# Antibody substitutions at a fungal RanBP2-type domain protein

The target is a RanBP2-type domain-containing protein from the Fusarium solani species complex, possibly just one domain of it.

Target sequence: MVKQKEIRDDHKKWRCMQMFRTEVRCYRYNDMDIKQCANCKAKRDAGDEAINANLDKIGKLDRVEKDGTEWWEYD

Starting antibody Fv: VH: DVQLKQSGSSLVQPSQSLSVTCTVSGFSLTDYGVHWVRQSPGKGLEWLGVIYYDGKTDYNAAFISRLSITKDNSKSQVFFKMNSLQARDTAIYYCARGLGFESKRSPLLYWGQGTSVTVSS VL: DIQVTQTPSSLSASLGGKVTITCKTSQDVLNFFAWYQHKPGKGPRLLIHYADDLVPGIPSRFSGSGSGRDYSFSISNLEPEDIATYYCLQFFSGPTFGGGTKLEIK

A model of the two together, with the target as the first chain:
Amino acid sequence: MVKQKEIRDDHKKWRCMQMFRTEVRCYRYNDMDIKQCANCKAKRDAGDEAINANLDKIGKLDRVEKDGTEWWEYD
Amino acid sequence: DVQLKQSGSSLVQPSQSLSVTCTVSGFSLTDYGVHWVRQSPGKGLEWLGVIYYDGKTDYNAAFISRLSITKDNSKSQVFFKMNSLQARDTAIYYCARGLGFESKRSPLLYWGQGTSVTVSS
Amino acid sequence: DIQVTQTPSSLSASLGGKVTITCKTSQDVLNFFAWYQHKPGKGPRLLIHYADDLVPGIPSRFSGSGSGRDYSFSISNLEPEDIATYYCLQFFSGPTFGGGTKLEIK
């Protein structure tokens, strides 16, 4: 499994997978240039999904380091 | 390309059963749920149910007693069966792809072409 | 069970004009809300999801807004291809479509 910092060319959006209410997962799609979800306001974090232009999942955010460096795992 | 192709139109007699097959391509049924929706003259669009990636189902409460959704992952097919049809069940029936894993709250992005079902005596 | 009331049930408008369709829900649906276009012989087409997020490839003359229980959808610069029936959908719990709005262009 390859985890990388480089953003794939087809990685256009991310889907927020954070819980923002009791038992309510967000699922909001966000453009890659924002790191705070437009729906629940959570910062992009581990478990969030990498999404292509067709709204298909193409990977996930594996981890975010303390300095903000993101590591993505593409499918 | 994502596609959902449905079996053709049906003429069904009252009290009989409807079966519709949705054959999918461009994605795996082990990754995405497939929803069923109908459009009728009296009620417009109605959500009927879903089969999730793992084979679990949820049904609209109004249809749960007569609706069964199953699938065959290896054949990329989803099977819709509704029993005891009446005239008010005359509608166009659609399958649609939801979001993948954890898609209980899912907009429906890709749709089949529809299956026209007429219930007449 | 979440009820969705869509108004109006039908519209007639001029080319180049603007129309607005509204939906009200019986409870807060936390922006799990979408708008569809439906033309005869085709499956419904998702235009907007999460209340205001335009689906890739959909023209920007389509727009959505709202939150809580009140959601709106607008088409500006109306074109002949916009003749269709439009539906809203809440997908927070037990997905529910609105009753639909038939758009005609005069």

The site includes a target strand carrying Y27, R28 and Y29, and loops bearing V24, N54 and L55. Binder residues are marked HC (heavy chain) or LC (light chain), and unmarked residues are the target's. Numbering is sequential along each chain.

None of these binders has been made or tested, so all structures and outcomes are predictions. Each step is compared with the reference, the best design so far, beginning with the starting Fv.

## Step 1

Q: A colleague expects HC L108→P with LC V55→I to weaken binding. Do the predictions agree?

A: No, predicted binding is far stronger, and this becomes the reference. HC position 108 makes no lasting contact before or after, and LC I55 merely comes to graze L55. Elsewhere, the HC F101 backbone gains a hydrogen bond to R15, LC N31 gains one to N39, and LC D28 forms a salt bridge with R21. HC R97, HC L109 and HC Y110 release D56, L55 and N54, respectively. Proline may reshape CDR-H3, but neither substitution can be credited alone.

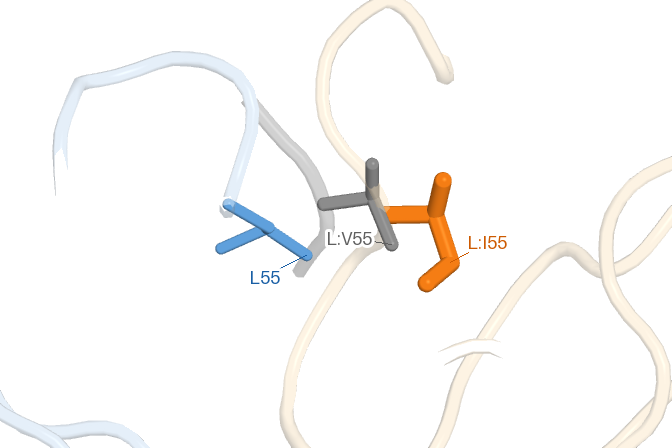
LC V55→I beside target L55, with the old side chain gray, the new one orange and the target blue. Only one of the repeated predictions is pictured each time, with dashes for its possible hydrogen bonds; the discussion ignores those that don't recur across predictions.

## Step 2

Q: Is the binder predicted to bind better with HC E102→Q?

A: Yes, better, and the substitution is kept. Either CDR-H3 side chain only brushes Y27. However, HC S103 gains a hydrogen bond to R15, and the HC K104 backbone gains one to Y27. LC Y50 trades its bond to the Y27 backbone for packing against N39. Removing the charge may help the loop settle.

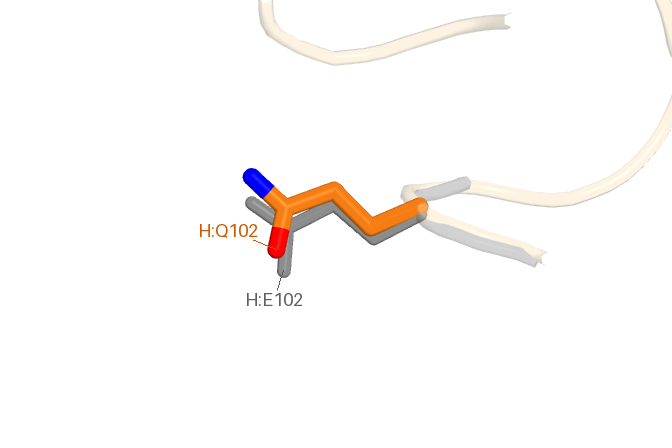
HC E102→Q, with no target residue near enough to draw.

## Step 3

Q: Does HC L99→F strengthen the modelled hold on the target?

A: No, it becomes much weaker. Both side chains rest against Y29 and L55, but HC S103 loses its bond to R15, and HC K104 and HC R105 lose their Y27 contacts. New LC contacts with F20 and R28 do not compensate. The bulkier ring probably displaces CDR-H3.

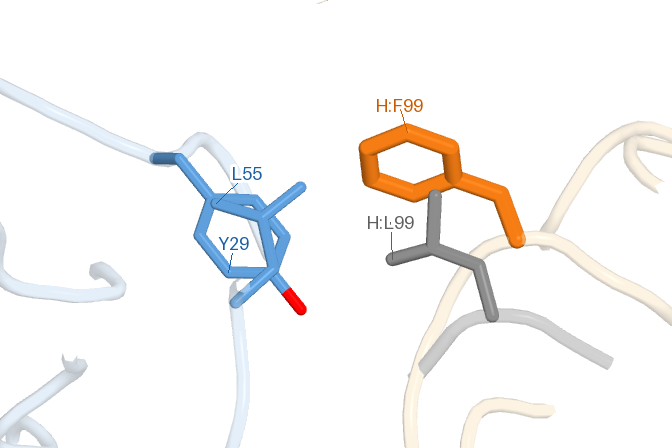
HC L99→F with target Y29 and L55.

## Step 4

Q: Is HC R105→E a gain-of-affinity substitution?

A: No, predicted affinity falls sharply. Glutamate still lies against Y27, but the HC K104 bond to Y27 and LC L30 packing against V24 disappear. Arginine may support the surrounding loop arrangement.

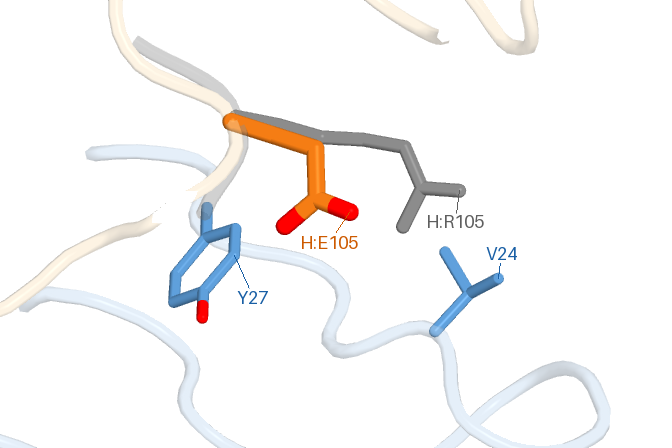
HC R105→E with target V24 and Y27.

## Step 5

Q: Is a colleague right that LC D28→P with LC D53→T binds more poorly?

A: Yes, predicted binding is far poorer. In the reference, LC D28 only grazes R21, and LC D53 skims K13, R28 and Y29. Proline makes no lasting contact, threonine skims only R28, and LC L30 leaves V24. Losing acidic groups near basic residues could hurt, as could stiffening CDR-L1.

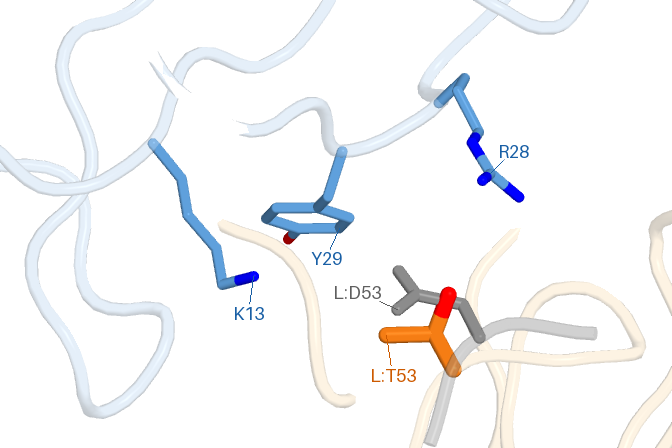
LC D53→T with target K13, R28 and Y29.

## Step 6

Q: Does the binder bind better with HC F101→E and HC S103→N?

A: No, it is predicted to bind much worse. HC E101 keeps the backbone bond to R15 but lacks the ring's packing against K57. HC N103 stays against Y27 but lacks serine's bond to R15. HC K104 and HC R105 also lose their Y27 contacts, though LC D53 gains a salt bridge to R28. Either substitution could be responsible.

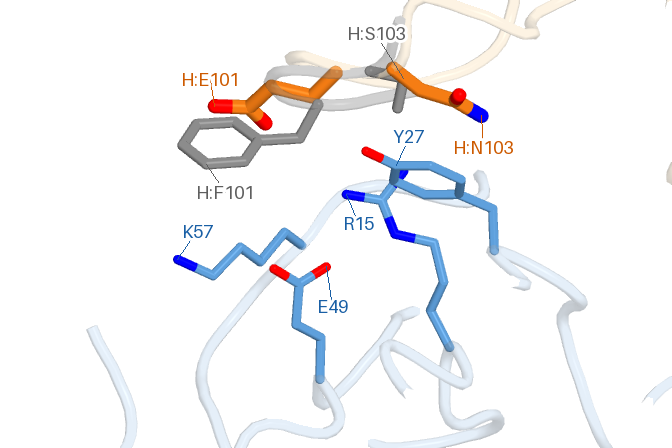
HC F101→E and HC S103→N with target R15, Y27, E49 and K57.

## Step 7

Q: Do LC H49→I and LC P56→L tighten the binder's grip?

A: No, computed binding is far weaker. In the reference, the framework residue LC H49 sits against Y29, and LC P56 against L55. The variant cannot be placed reliably, so contacts cannot explain the loss.

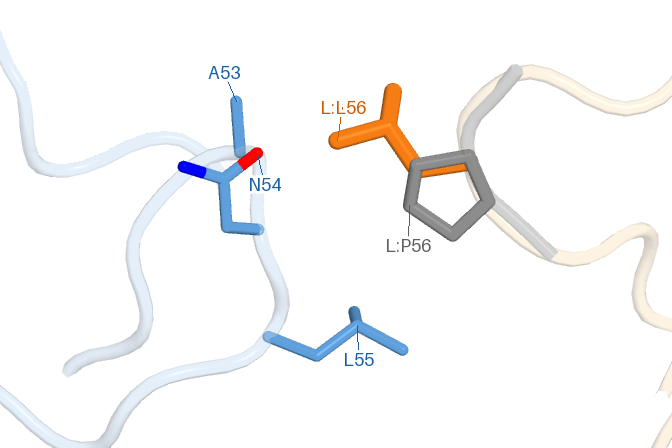
LC P56→L overlaid on the reference pose, with target A53, N54 and L55.

## Step 8

Q: Does pairing LC F32→L with LC P56→I raise affinity?

A: No, predicted affinity drops steeply. The original residues meet V24 and L55, respectively, and the variant's placement is uncertain. This step and the previous one both replace LC P56, suggesting that its rigid ring matters, though neither isolates it.

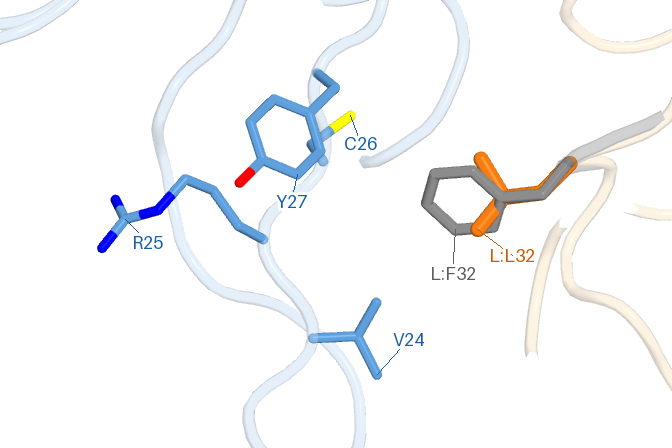
LC F32→L overlaid on the reference pose, with target V24, R25, C26 and Y27.

## Step 9

Q: A colleague thinks LC D52→M with LC D53→T weakens binding. Is that so?

A: Yes, the predicted loss is large. LC D52 forms a salt bridge with R28 in the reference, with LC D53 nearby. The variant has no dependable pose, but removing both CDR-L2 carboxylates plausibly leaves R28 without a partner.

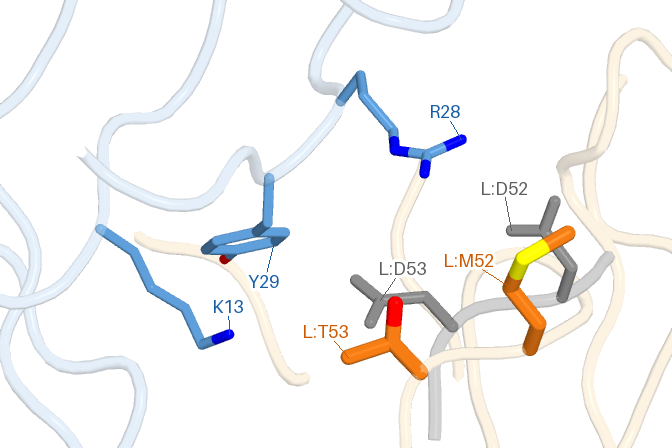
LC D52→M and LC D53→T with target K13, R28 and Y29.

## Step 10

Q: Is binding better with LC D52→G and LC F92→A?

A: No, it is predicted to be worse. Glycine gives up the R28 salt bridge, but LC D53 takes it over. Alanine in CDR-L3 no longer reaches V24, which HC R105 now meets, and HC L99 leaves Y29. Since R28 stays paired, lost hydrophobic packing seems the likelier cause.

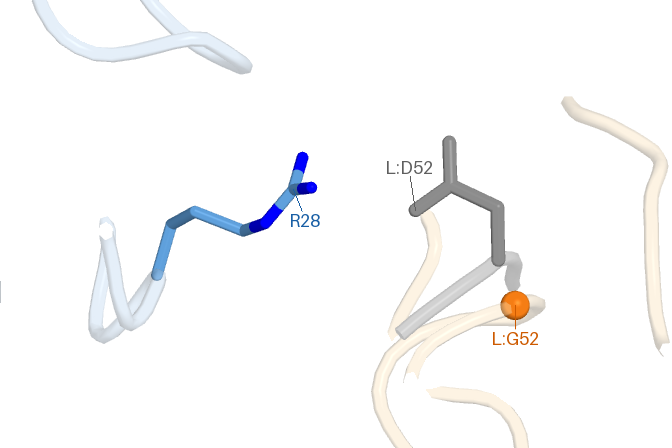
LC D52→G with target R28.

## Step 11

Q: Does HC R105→L strengthen the hold on the target?

A: No, modelled binding is much weaker. Leucine still contacts Y27, but the HC S103 and HC K104 hydrogen bonds vanish, along with LC L30 packing against V24. Acidic and hydrophobic replacements both fare badly, suggesting that arginine supplies more than packing.

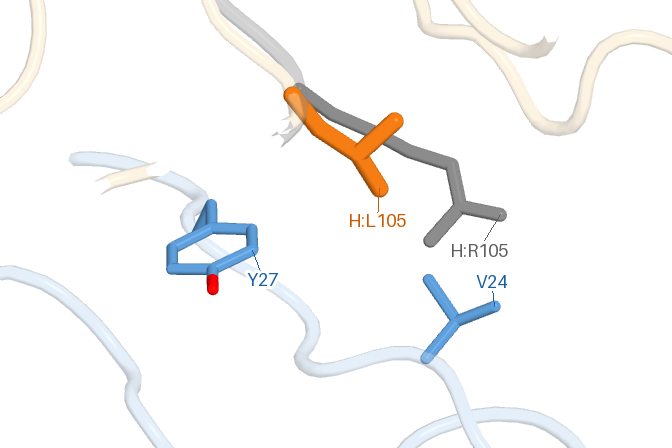
HC R105→L with target V24 and Y27.

## Step 12

Q: Do HC L99→M and LC F92→L bring a gain in affinity?

A: No, they reduce predicted affinity. Methionine keeps Y29 but loses L55, LC L92 falls short of V24, and the HC K104 bond to Y27 goes. Branched leucine and the larger phenyl ring may each fit better, though their effects are not separated.

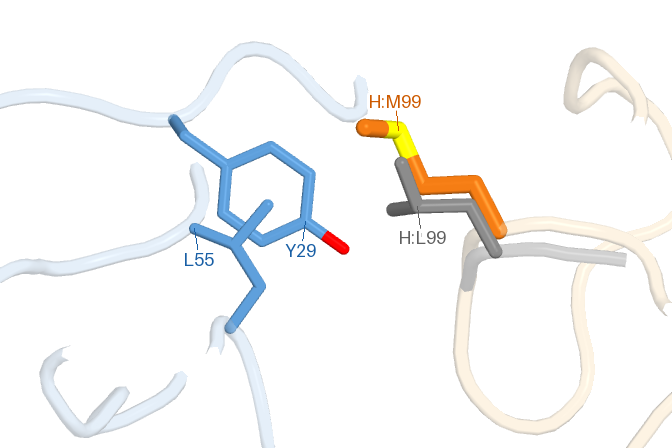
HC L99→M with target Y29 and L55.

## Step 13

Q: Does HC G100→R weaken binding, as a colleague suspects?

A: Yes, predicted binding is far weaker. This CDR-H3 glycine lightly touches R15 and Y29, and the variant has no trustworthy placement. A long cationic side chain may crowd the site or repel R15.

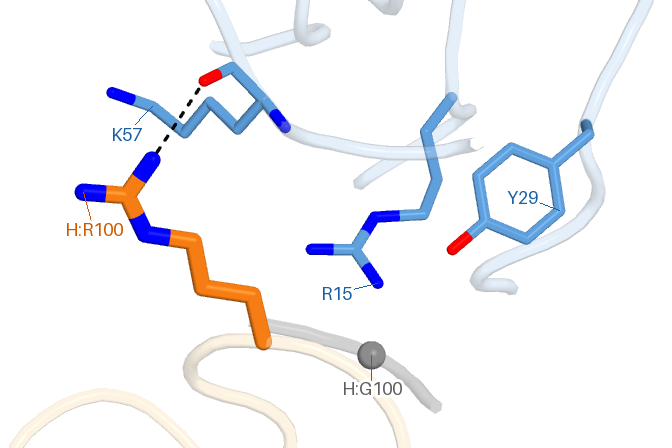
HC G100→R with target R15, Y29 and K57.

## Step 14

Q: Does the binder bind better with HC G98→A and LC D52→G?

A: Yes, predicted binding improves, and both join the reference. LC D53 again inherits the R28 salt bridge, LC P56 adds packing against N54, and LC N31 loses its bond to N39. HC position 98 has no stable target contact either way. Alanine might steady CDR-H3, but the contacts do not clearly explain the gain.

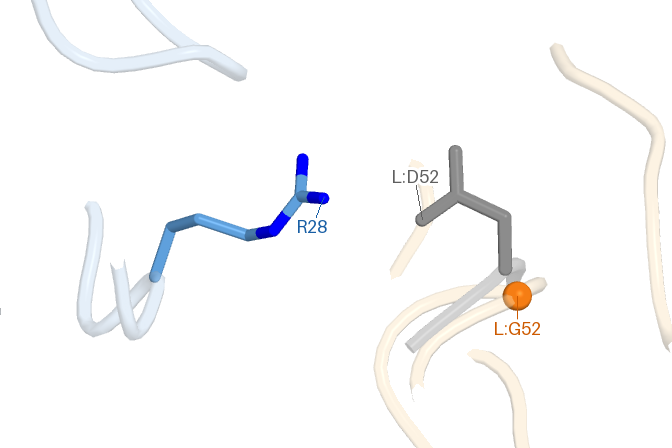
LC D52→G with target R28.

## Step 15

Q: Do LC L30→E and LC F92→I strengthen binding?

A: No, computed binding weakens greatly. In the reference, LC L30 nestles against F20, R21 and V24, and LC F92 also covers V24. The variant's pose is unresolved, but a carboxylate and a smaller side chain may suit this largely nonpolar patch poorly.

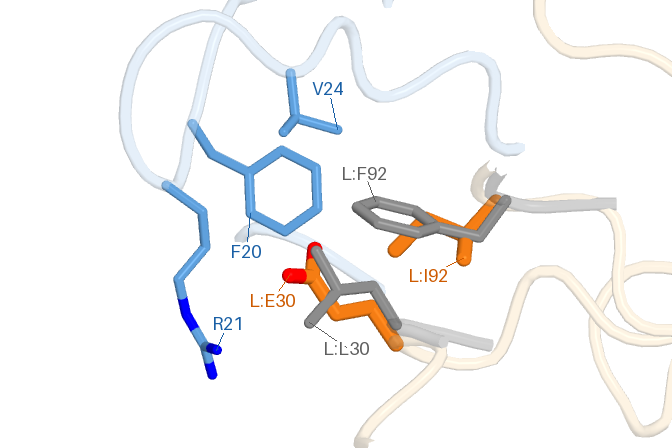
LC L30→E and LC F92→I overlaid on the reference pose, with target F20, R21 and V24.

## Step 16

Q: Is HC L99→Y a gain-of-affinity substitution?

A: No, predicted affinity is far lower. Leucine fits against Y29 and L55, whereas the tyrosine variant cannot be positioned with confidence. As with phenylalanine, an aromatic ring seems too bulky here.

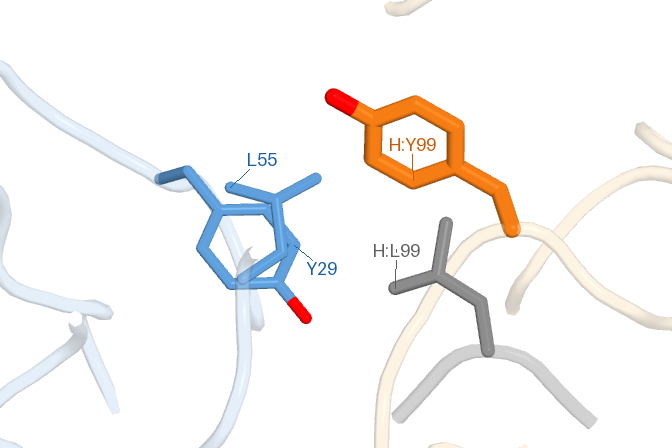
HC L99→Y with target Y29 and L55.

## What this target wants

The best design comes from step 14 and is predicted to bind far better than the start. It carries HC G98→A, HC E102→Q, HC L108→P, LC D52→G and LC V55→I.

Its sequence: VH: DVQLKQSGSSLVQPSQSLSVTCTVSGFSLTDYGVHWVRQSPGKGLEWLGVIYYDGKTDYNAAFISRLSITKDNSKSQVFFKMNSLQARDTAIYYCARALGFQSKRSPPLYWGQGTSVTVSS VL: DIQVTQTPSSLSASLGGKVTITCKTSQDVLNFFAWYQHKPGKGPRLLIHYAGDLIPGIPSRFSGSGSGRDYSFSISNLEPEDIATYYCLQFFSGPTFGGGTKLEIK

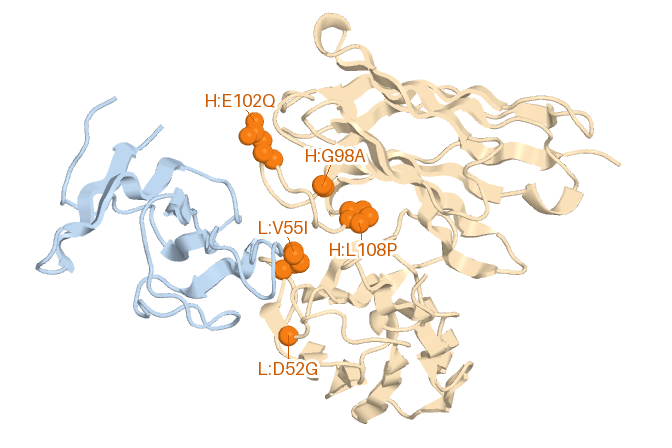
The final complex, with the target pale blue, the binder pale orange and side chains changed from the start as orange spheres.

In CDR-H3, the predictions favor leucine at HC 99 against Y29 and L55, glycine at HC 100, and an aromatic ring at HC 101 against K57. They prefer neutral glutamine at HC 102, a small hydroxyl at HC 103 for R15, and arginine at HC 105 against Y27. The HC F101 and HC K104 backbones bond to R15 and Y27, so loop shape probably matters.

In the light chain, they favor hydrophobic LC L30, LC F32 and LC F92 around V24, with acidic LC D28 facing R21 and a CDR-L2 aspartate facing R28. Rings complete the interface: LC H49 against Y29, LC Y50 along C26 to R28 and N39, and LC P56 against N54 and L55.

The predictions argue against aromatics at HC 99, arginine at HC 100, replacing HC R105, trimming the packing around V24, or removing both CDR-L2 aspartates. The predicted gains come from changing positions that have little direct contact, or whose contact a neighbor can take over.